Mutations in a minibinder for a DUF4440 domain-containing protein

The target was a DUF4440 domain-containing protein from Burkholderiaceae.

Target sequence: MDETGIRALEERLKQAMLKSDVAALDALLADDLSFVDATGKVWTKADDLNGHRYGMQRIEKIDVEEQSVRVYGAFAVTVTRVALSGTFAGAPFAGSLRYTRTWGDIGGTWRVVAAQCGLAPF

Starting binder sequence: SLEGMTDDELVLEMVRVTNLLQEAGKIPRVTDAQISAFFDFANDPTEETRKALIKAIKELKKILAE

Backbone model:
Amino acid sequence: MDETGIRALEERLKQAMLKSDVAALDALLADDLSFVDATGKVWTKADDLNGHRYGMQRIEKIDVEEQSVRVYGAFAVTVTRVALSGTFAGAPFAGSLRYTRTWGDIGGTWRVVAAQCGLAPF
Amino acid sequence: SLEGMTDDELVLEMVRVTNLLQEAGKIPRVTDAQISAFFDFANDPTEETRKALIKAIKELKKILAE
Repeated sequence: MDETGIRALEERLKQAMLKSDVAALDALLADDLSFVDATGKVWTKADDLNGHRYGMQRIEKIDVEEQSVRVYGAFAVTVTRVALSGTFAGAPFAGSLRYTRTWGDIGGTWRVVAAQCGLAPF
Repeated sequence: SLEGMTDDELVLEMVRVTNLLQEAGKIPRVTDAQISAFFDFANDPTEETRKALIKAIKELKKILAE
């Protein structure tokens, strides 16, 4: 897996999030994923899939502003700055965020194994 | 009634009520406890998680009716 391949995986993840494509998310996320949001709350893969499945979260816009990719053999780290908007539990949200994601090769299948985001006003 | 809904009907009822609050111009202030009740039930439907979700839905319906 090279840098171009990881950028393609990031694009597939972005499209799955925008479409609330639960099958694609299930394939792209490790079963034991921990995602830490900008408030420090920890979410599971089940949380993410069910938020999309039932429409509790709906992402309306993801505009990638910056992205770095580093490949370390069997894993890769991306840092992706986005302008993001949508709704969660009926409340609209919008802002600039910076995501750090670790992608890992798990038996020949690349999946997000860890993720965190923070506010990125600058 | 909420007590008679299937698991899927109940989780979708929560989402429906939050959408109705948004449509009514009532900015929903869904609490952390109400959010947890949704995900706890969606992830693991038990009698306990079901009761918590029903309580959350009833609380939000009171706001909608104001």

All structures and binding effects came from computed models of the complex, not from measurements.

As far as binding the target went, T18V was predicted to be beneficial. In the binder's first helix, Val18 rested against the target's Ala89 as Thr18 had, while binder Met14 and Val15 drew back from target Met56 and Gly55, respectively. Exchanging a hydroxyl for a methyl probably suited the nonpolar alanine. This variant became the reference, the best design so far, on which further mutations were made.

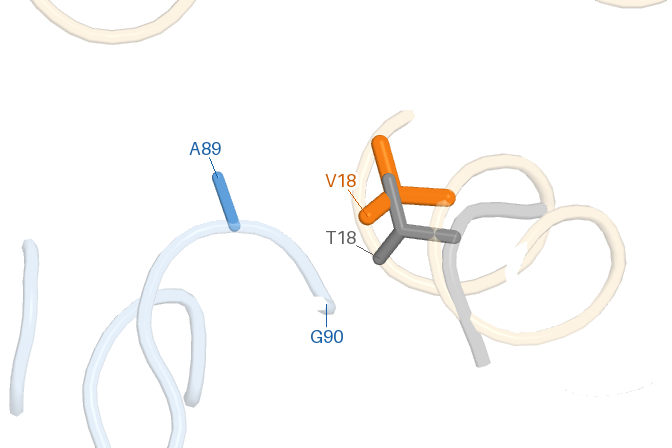
T18V beside target Ala89 and Gly90, with the old side chain in gray, the new one in orange and target residues in blue. These views use one predicted model apiece and draw its polar contacts as dashes; the text counts only contacts that most of the models share.

In the K62E variant, predicted binding was about as strong as in the reference. Neither lysine nor glutamate at this position in the binder's third helix made steady contact with the target, which probably explained why reversing the charge mattered so little. Lys62 stayed.

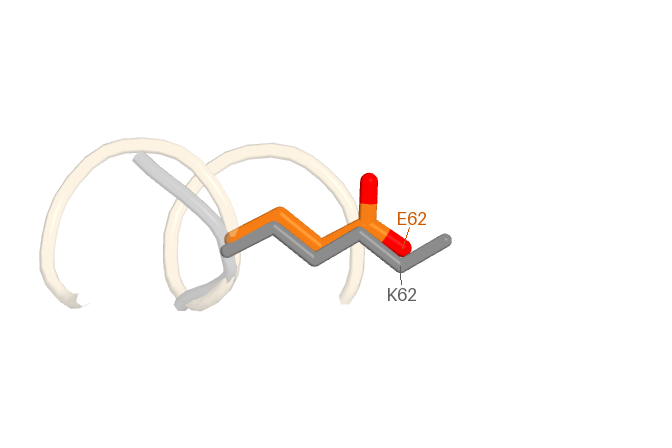
K62E, with no target residue near enough to be drawn.

Versus the reference, the D8F variant was predicted to be a far weaker binder. Asp8, in the binder's first helix, had hydrogen-bonded to the target's Tyr54. Phenylalanine lay against that tyrosine but could not supply the bond, and binder Leu12 lost its contact with Tyr54 too. A hydrogen-bond acceptor seemed more useful here than extra nonpolar surface, and Asp8 was retained.

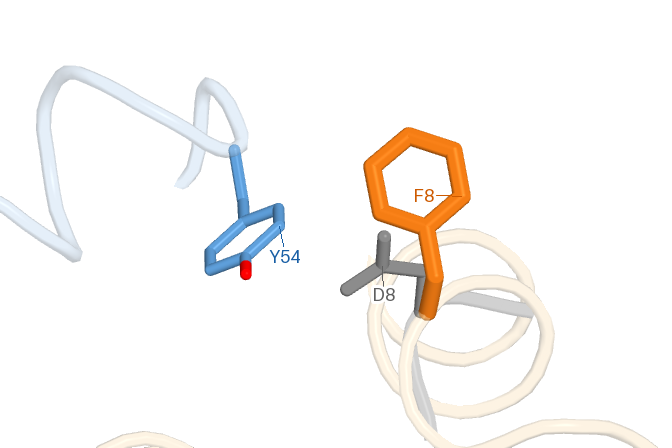
D8F beside target Tyr54.

In a word, the prediction for F39M was worse. From the binder's second helix, Phe39 had reached the target's Trp43, Asp47, Gly51, Met56 and Phe88. Methionine no longer met Gly51 or Met56, and the hydrogen bond from binder Asp8 to target Tyr54 disappeared. A slim, flexible chain apparently covered this surface less well than a broad ring, so the mutation was dropped.

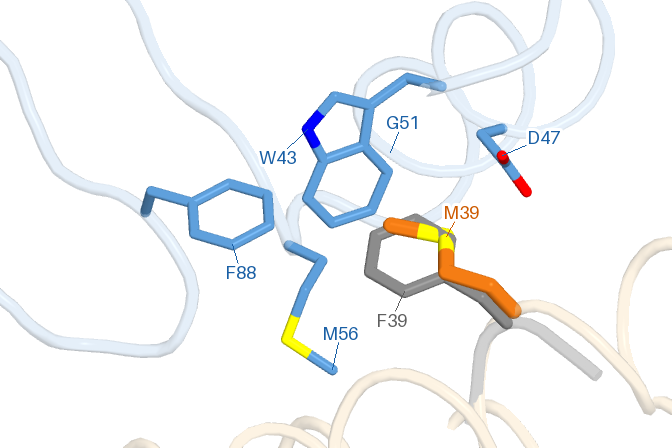
F39M among target Trp43, Asp47, Gly51, Met56 and Phe88.

For predicted binding, I35V was roughly neutral. Valine in the binder's second helix still touched the target's Phe88 and Ala89, suggesting that a slightly shorter branched side chain could do the same job. The reference kept Ile35.

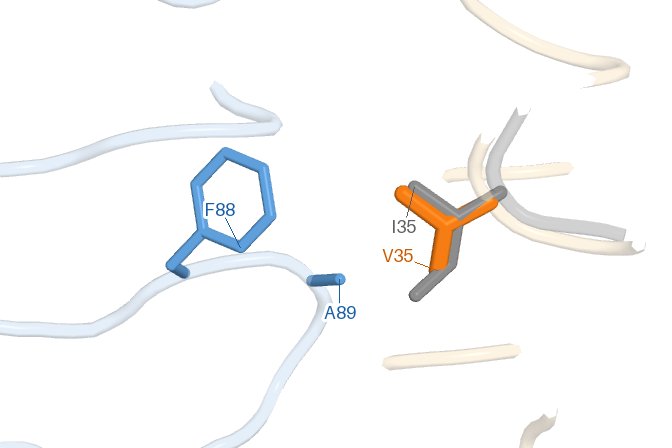
I35V next to target Phe88 and Ala89.

In the V15W variant, modelled binding was far weaker than in the reference. Val15, in the binder's first helix, had nestled against the target's Tyr54 and Met56. With tryptophan the binder could not be placed reliably, so there were no new contacts to interpret. The large ring may simply not have fitted, and Val15 remained.

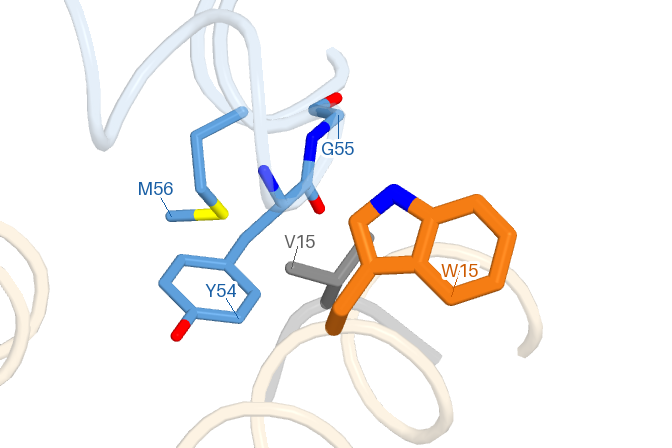
V15W with target Tyr54, Gly55 and Met56.

Compared with the reference, M14I+S36T was expected to bind about equally well. Binder residue 14, in the first helix, only grazed the target's Met56 before and after. In the second helix, Ser36 had brushed target Lys41, whereas threonine found no lasting partner. Binder Phe39 also lost touch with target Gly51. Both mutated positions appeared peripheral, and neither mutation was kept.

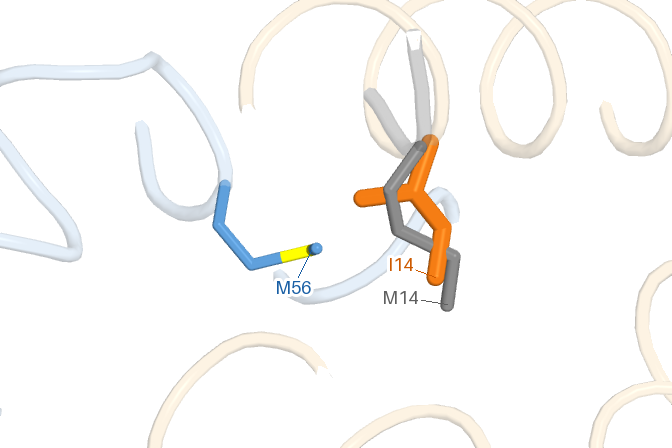
M14I near target Met56.

Summed up briefly, the prediction for D8S+V15E was far worse. In the binder's first helix, Ser8 gave up the hydrogen bond to target Tyr54, while Glu15 still met Tyr54 but not Met56. Binder Leu12, Phe39 and Asn43 also parted from target Tyr54, Met56 and Ala46, respectively. The missing bond, a charge in a nonpolar spot, or both could have been responsible. The pair was discarded.

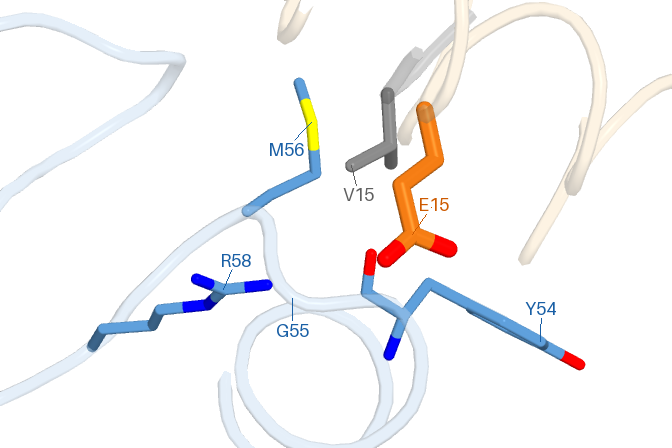
V15E with target Tyr54, Gly55, Met56 and Arg58.

As far as computed binding went, I35A was strongly detrimental. Binder Ile35 had leaned on the target's Phe88 and Ala89, but alanine scarcely reached Phe88. Taken with the tolerated valine, this suggested that the position needed a minimum of nonpolar bulk to span the gap. Ile35 stayed in place.

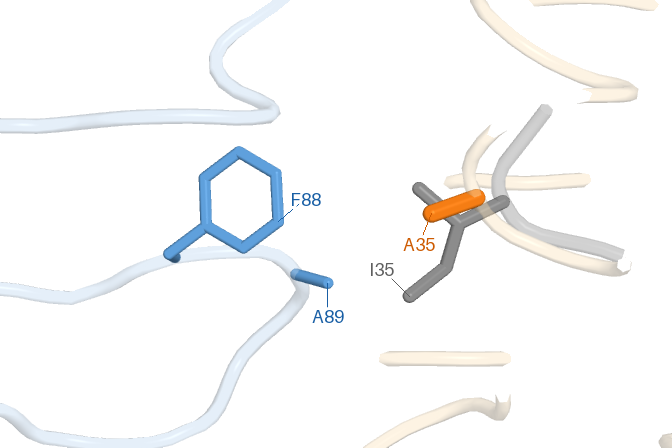
I35A next to target Phe88 and Ala89.

In the A42Q variant, the predicted hold on the target was weaker than in the reference. Ala42, in the binder's second helix, had sat against target Asn50 and made a backbone hydrogen bond to it. Glutamine touched both Asn50 and Tyr54, but that bond was gone. Elsewhere, binder Val18 traded target Ala89 for Met56, binder Phe39 left Met56, and binder Asp8 lost its bond to Tyr54, although binder Asn43 gained one to target Thr44. The longer side chain probably shifted how the binder sat, and it was not adopted.

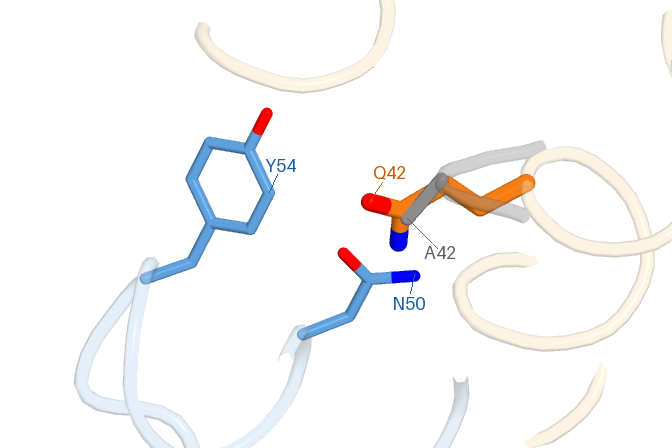
A42Q beside target Asn50 and Tyr54.

Versus the reference, the I27E variant was modelled as a similarly good binder. From a binder loop, glutamate lay against the target's Gly90 and Ala91 just as isoleucine had. Its methylene groups may have provided enough contact while the charge faced solvent. The reference was unchanged.

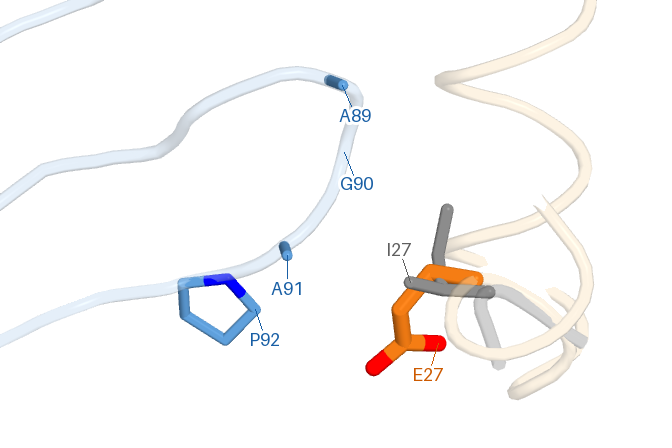
I27E alongside target Ala89, Gly90, Ala91 and Pro92.

The short verdict on V15G+I27K was much worse predicted binding. Binder Gly15 hardly reached the target's Tyr54 and no longer met Met56, while Lys27 left target Gly90 and Ala91. The hydrogen bonds from binder Asp8 and Ala42 vanished, as did the contact of binder Phe39 with Met56. New contacts from binder Gln22 to target Thr87 and binder Val30 to target Ala89 did not compensate. Glycine removes packing surface and tends to destabilize helices, but its effect could not be separated from the lysine's. Neither was carried forward.

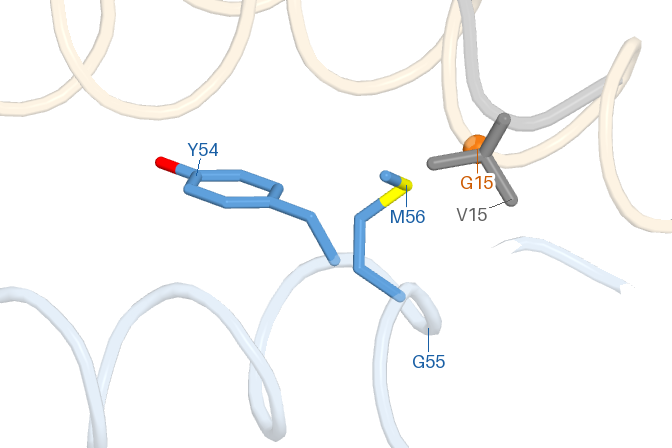
V15G with target Tyr54, Gly55 and Met56.

In terms of binding the target, Q22Y was computed to be about neutral. Tyrosine in the binder's first helix kept the glutamine's contact with target Gly90 and extended to Pro92, and binder Val15 regained target Gly55. The contacts did not explain why these additions brought no clear benefit. Gln22 was retained.

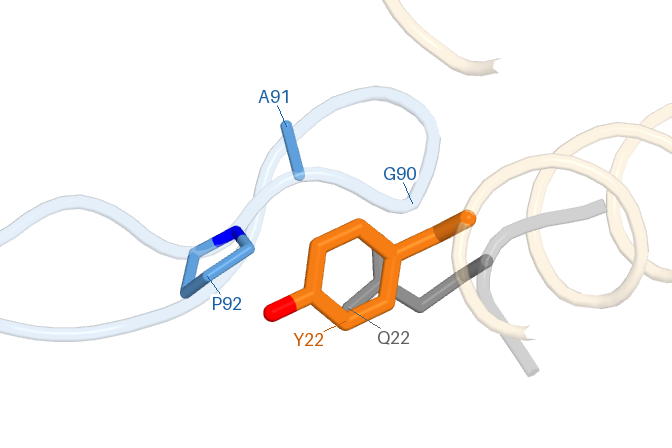
Q22Y near target Gly90, Ala91 and Pro92.

In the F38W variant, predicted binding was stronger than in the reference. Phe38, in the binder's second helix, had touched the target's Tyr54 and Met56, and tryptophan spread onto Asn50 and Gly51 as well. Binder Val15 lost contact with Tyr54, and binder Phe39 with Gly51, but the larger ring probably filled this part of the interface more completely. This variant, carrying T18V+F38W, became the reference.

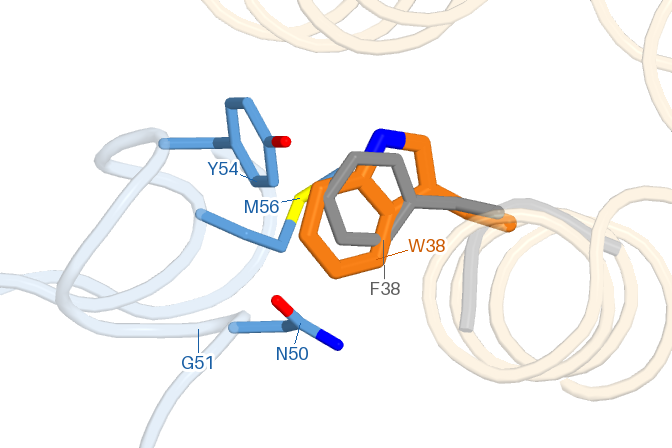
F38W among target Asn50, Gly51, Tyr54 and Met56.

Against that reference, V11A+I27R was predicted to be the stronger binder. Ala11, in the binder's first helix, preserved the valine's contact with target Tyr54, and binder Val15 returned to that tyrosine. In the binder's loop, Arg27 gave up target Gly90, kept Ala91 and hydrogen-bonded to the backbone of Ala89. Arginine's long reach and donor groups suit an exposed backbone carbonyl, so this bond plausibly helped, but neither mutation was tested alone. Both entered the reference.

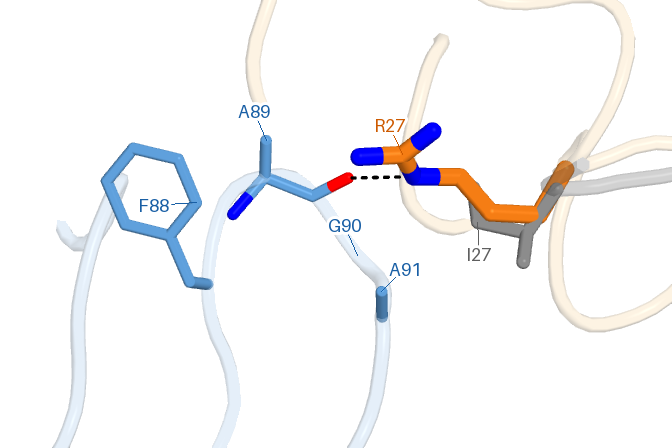
I27R alongside target Phe88, Ala89, Gly90 and Ala91.

In a word, S36E+A42Y was modelled as worse. In the binder's second helix, Glu36 turned a glancing contact with target Lys41 into a salt bridge, but Tyr42 lost the backbone bond to target Asn50 and only skimmed it. Binder Asn43 exchanged its bond to Asn50 for one to target Thr44 and left Ala46. Binder Val15 lost target Tyr54, while binder Met14 and Val18 picked up target Met56 and Gly90, respectively. As with A42Q, bulk at position 42 was a likely cause, though Glu36 could not be ruled out. The pair was dropped.

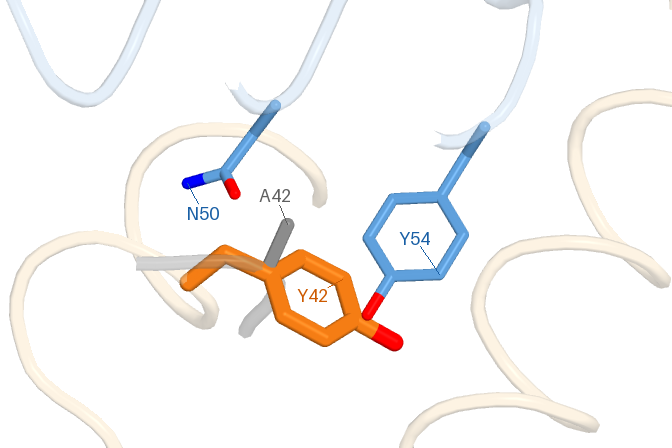
A42Y beside target Asn50 and Tyr54.

As far as predicted binding went, N19F was essentially neutral. Asn19, in the binder's first helix, had only brushed the target's Gly90, whereas phenylalanine settled against Thr87 and Gly90. Why the added contact made so little difference was unclear, and Asn19 stayed.

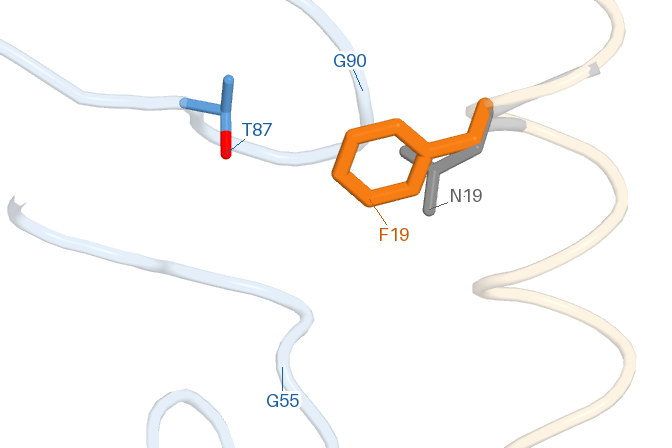
N19F with target Gly55, Thr87 and Gly90.

The best design overall carried V11A+T18V+I27R+F38W. It was predicted to bind far better than the starting design, and its interface was modelled with confidence.

Final binder sequence: SLEGMTDDELALEMVRVVNLLQEAGKRPRVTDAQISAWFDFANDPTEETRKALIKAIKELKKILAE

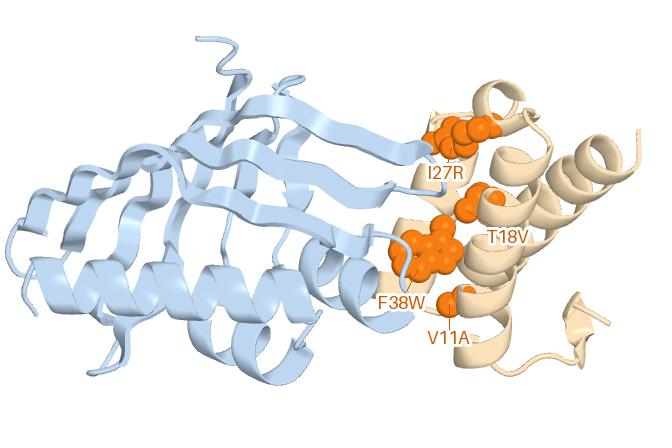
The whole final complex, with the target in pale blue, the binder in pale orange and side chains that differ from the start as orange spheres.

The predictions favored a binder that covered the target's Tyr54, Met56 and Phe88 with nonpolar side chains of well-matched size. At the center they preferred broad aromatic rings, with tryptophan at binder position 38 and phenylalanine at 39, which also reached target Trp43. Around these, they favored a compact valine at binder position 15, valine at 18 against target Ala89, and isoleucine or valine at 35 against target Phe88.

The favored polar contacts ran from binder Asp8 to target Tyr54, from the small binder Ala42 through a backbone bond to target Asn50, and from binder Asn43, which was never varied, to target Asp47 and Asn50. Binder Arg27, bonded to the backbone of target Ala89, was favored in combination with Ala11.

The binder changes to avoid, according to the predictions, were phenylalanine at 8, tryptophan at 15, alanine at 35, methionine at 39 and bulky residues at 42. Serine at 8 and glutamate or glycine at 15 were also suspect, though seen only in paired mutations. Extra aromatic contact from binder positions 19 and 22 brought no clear predicted gain.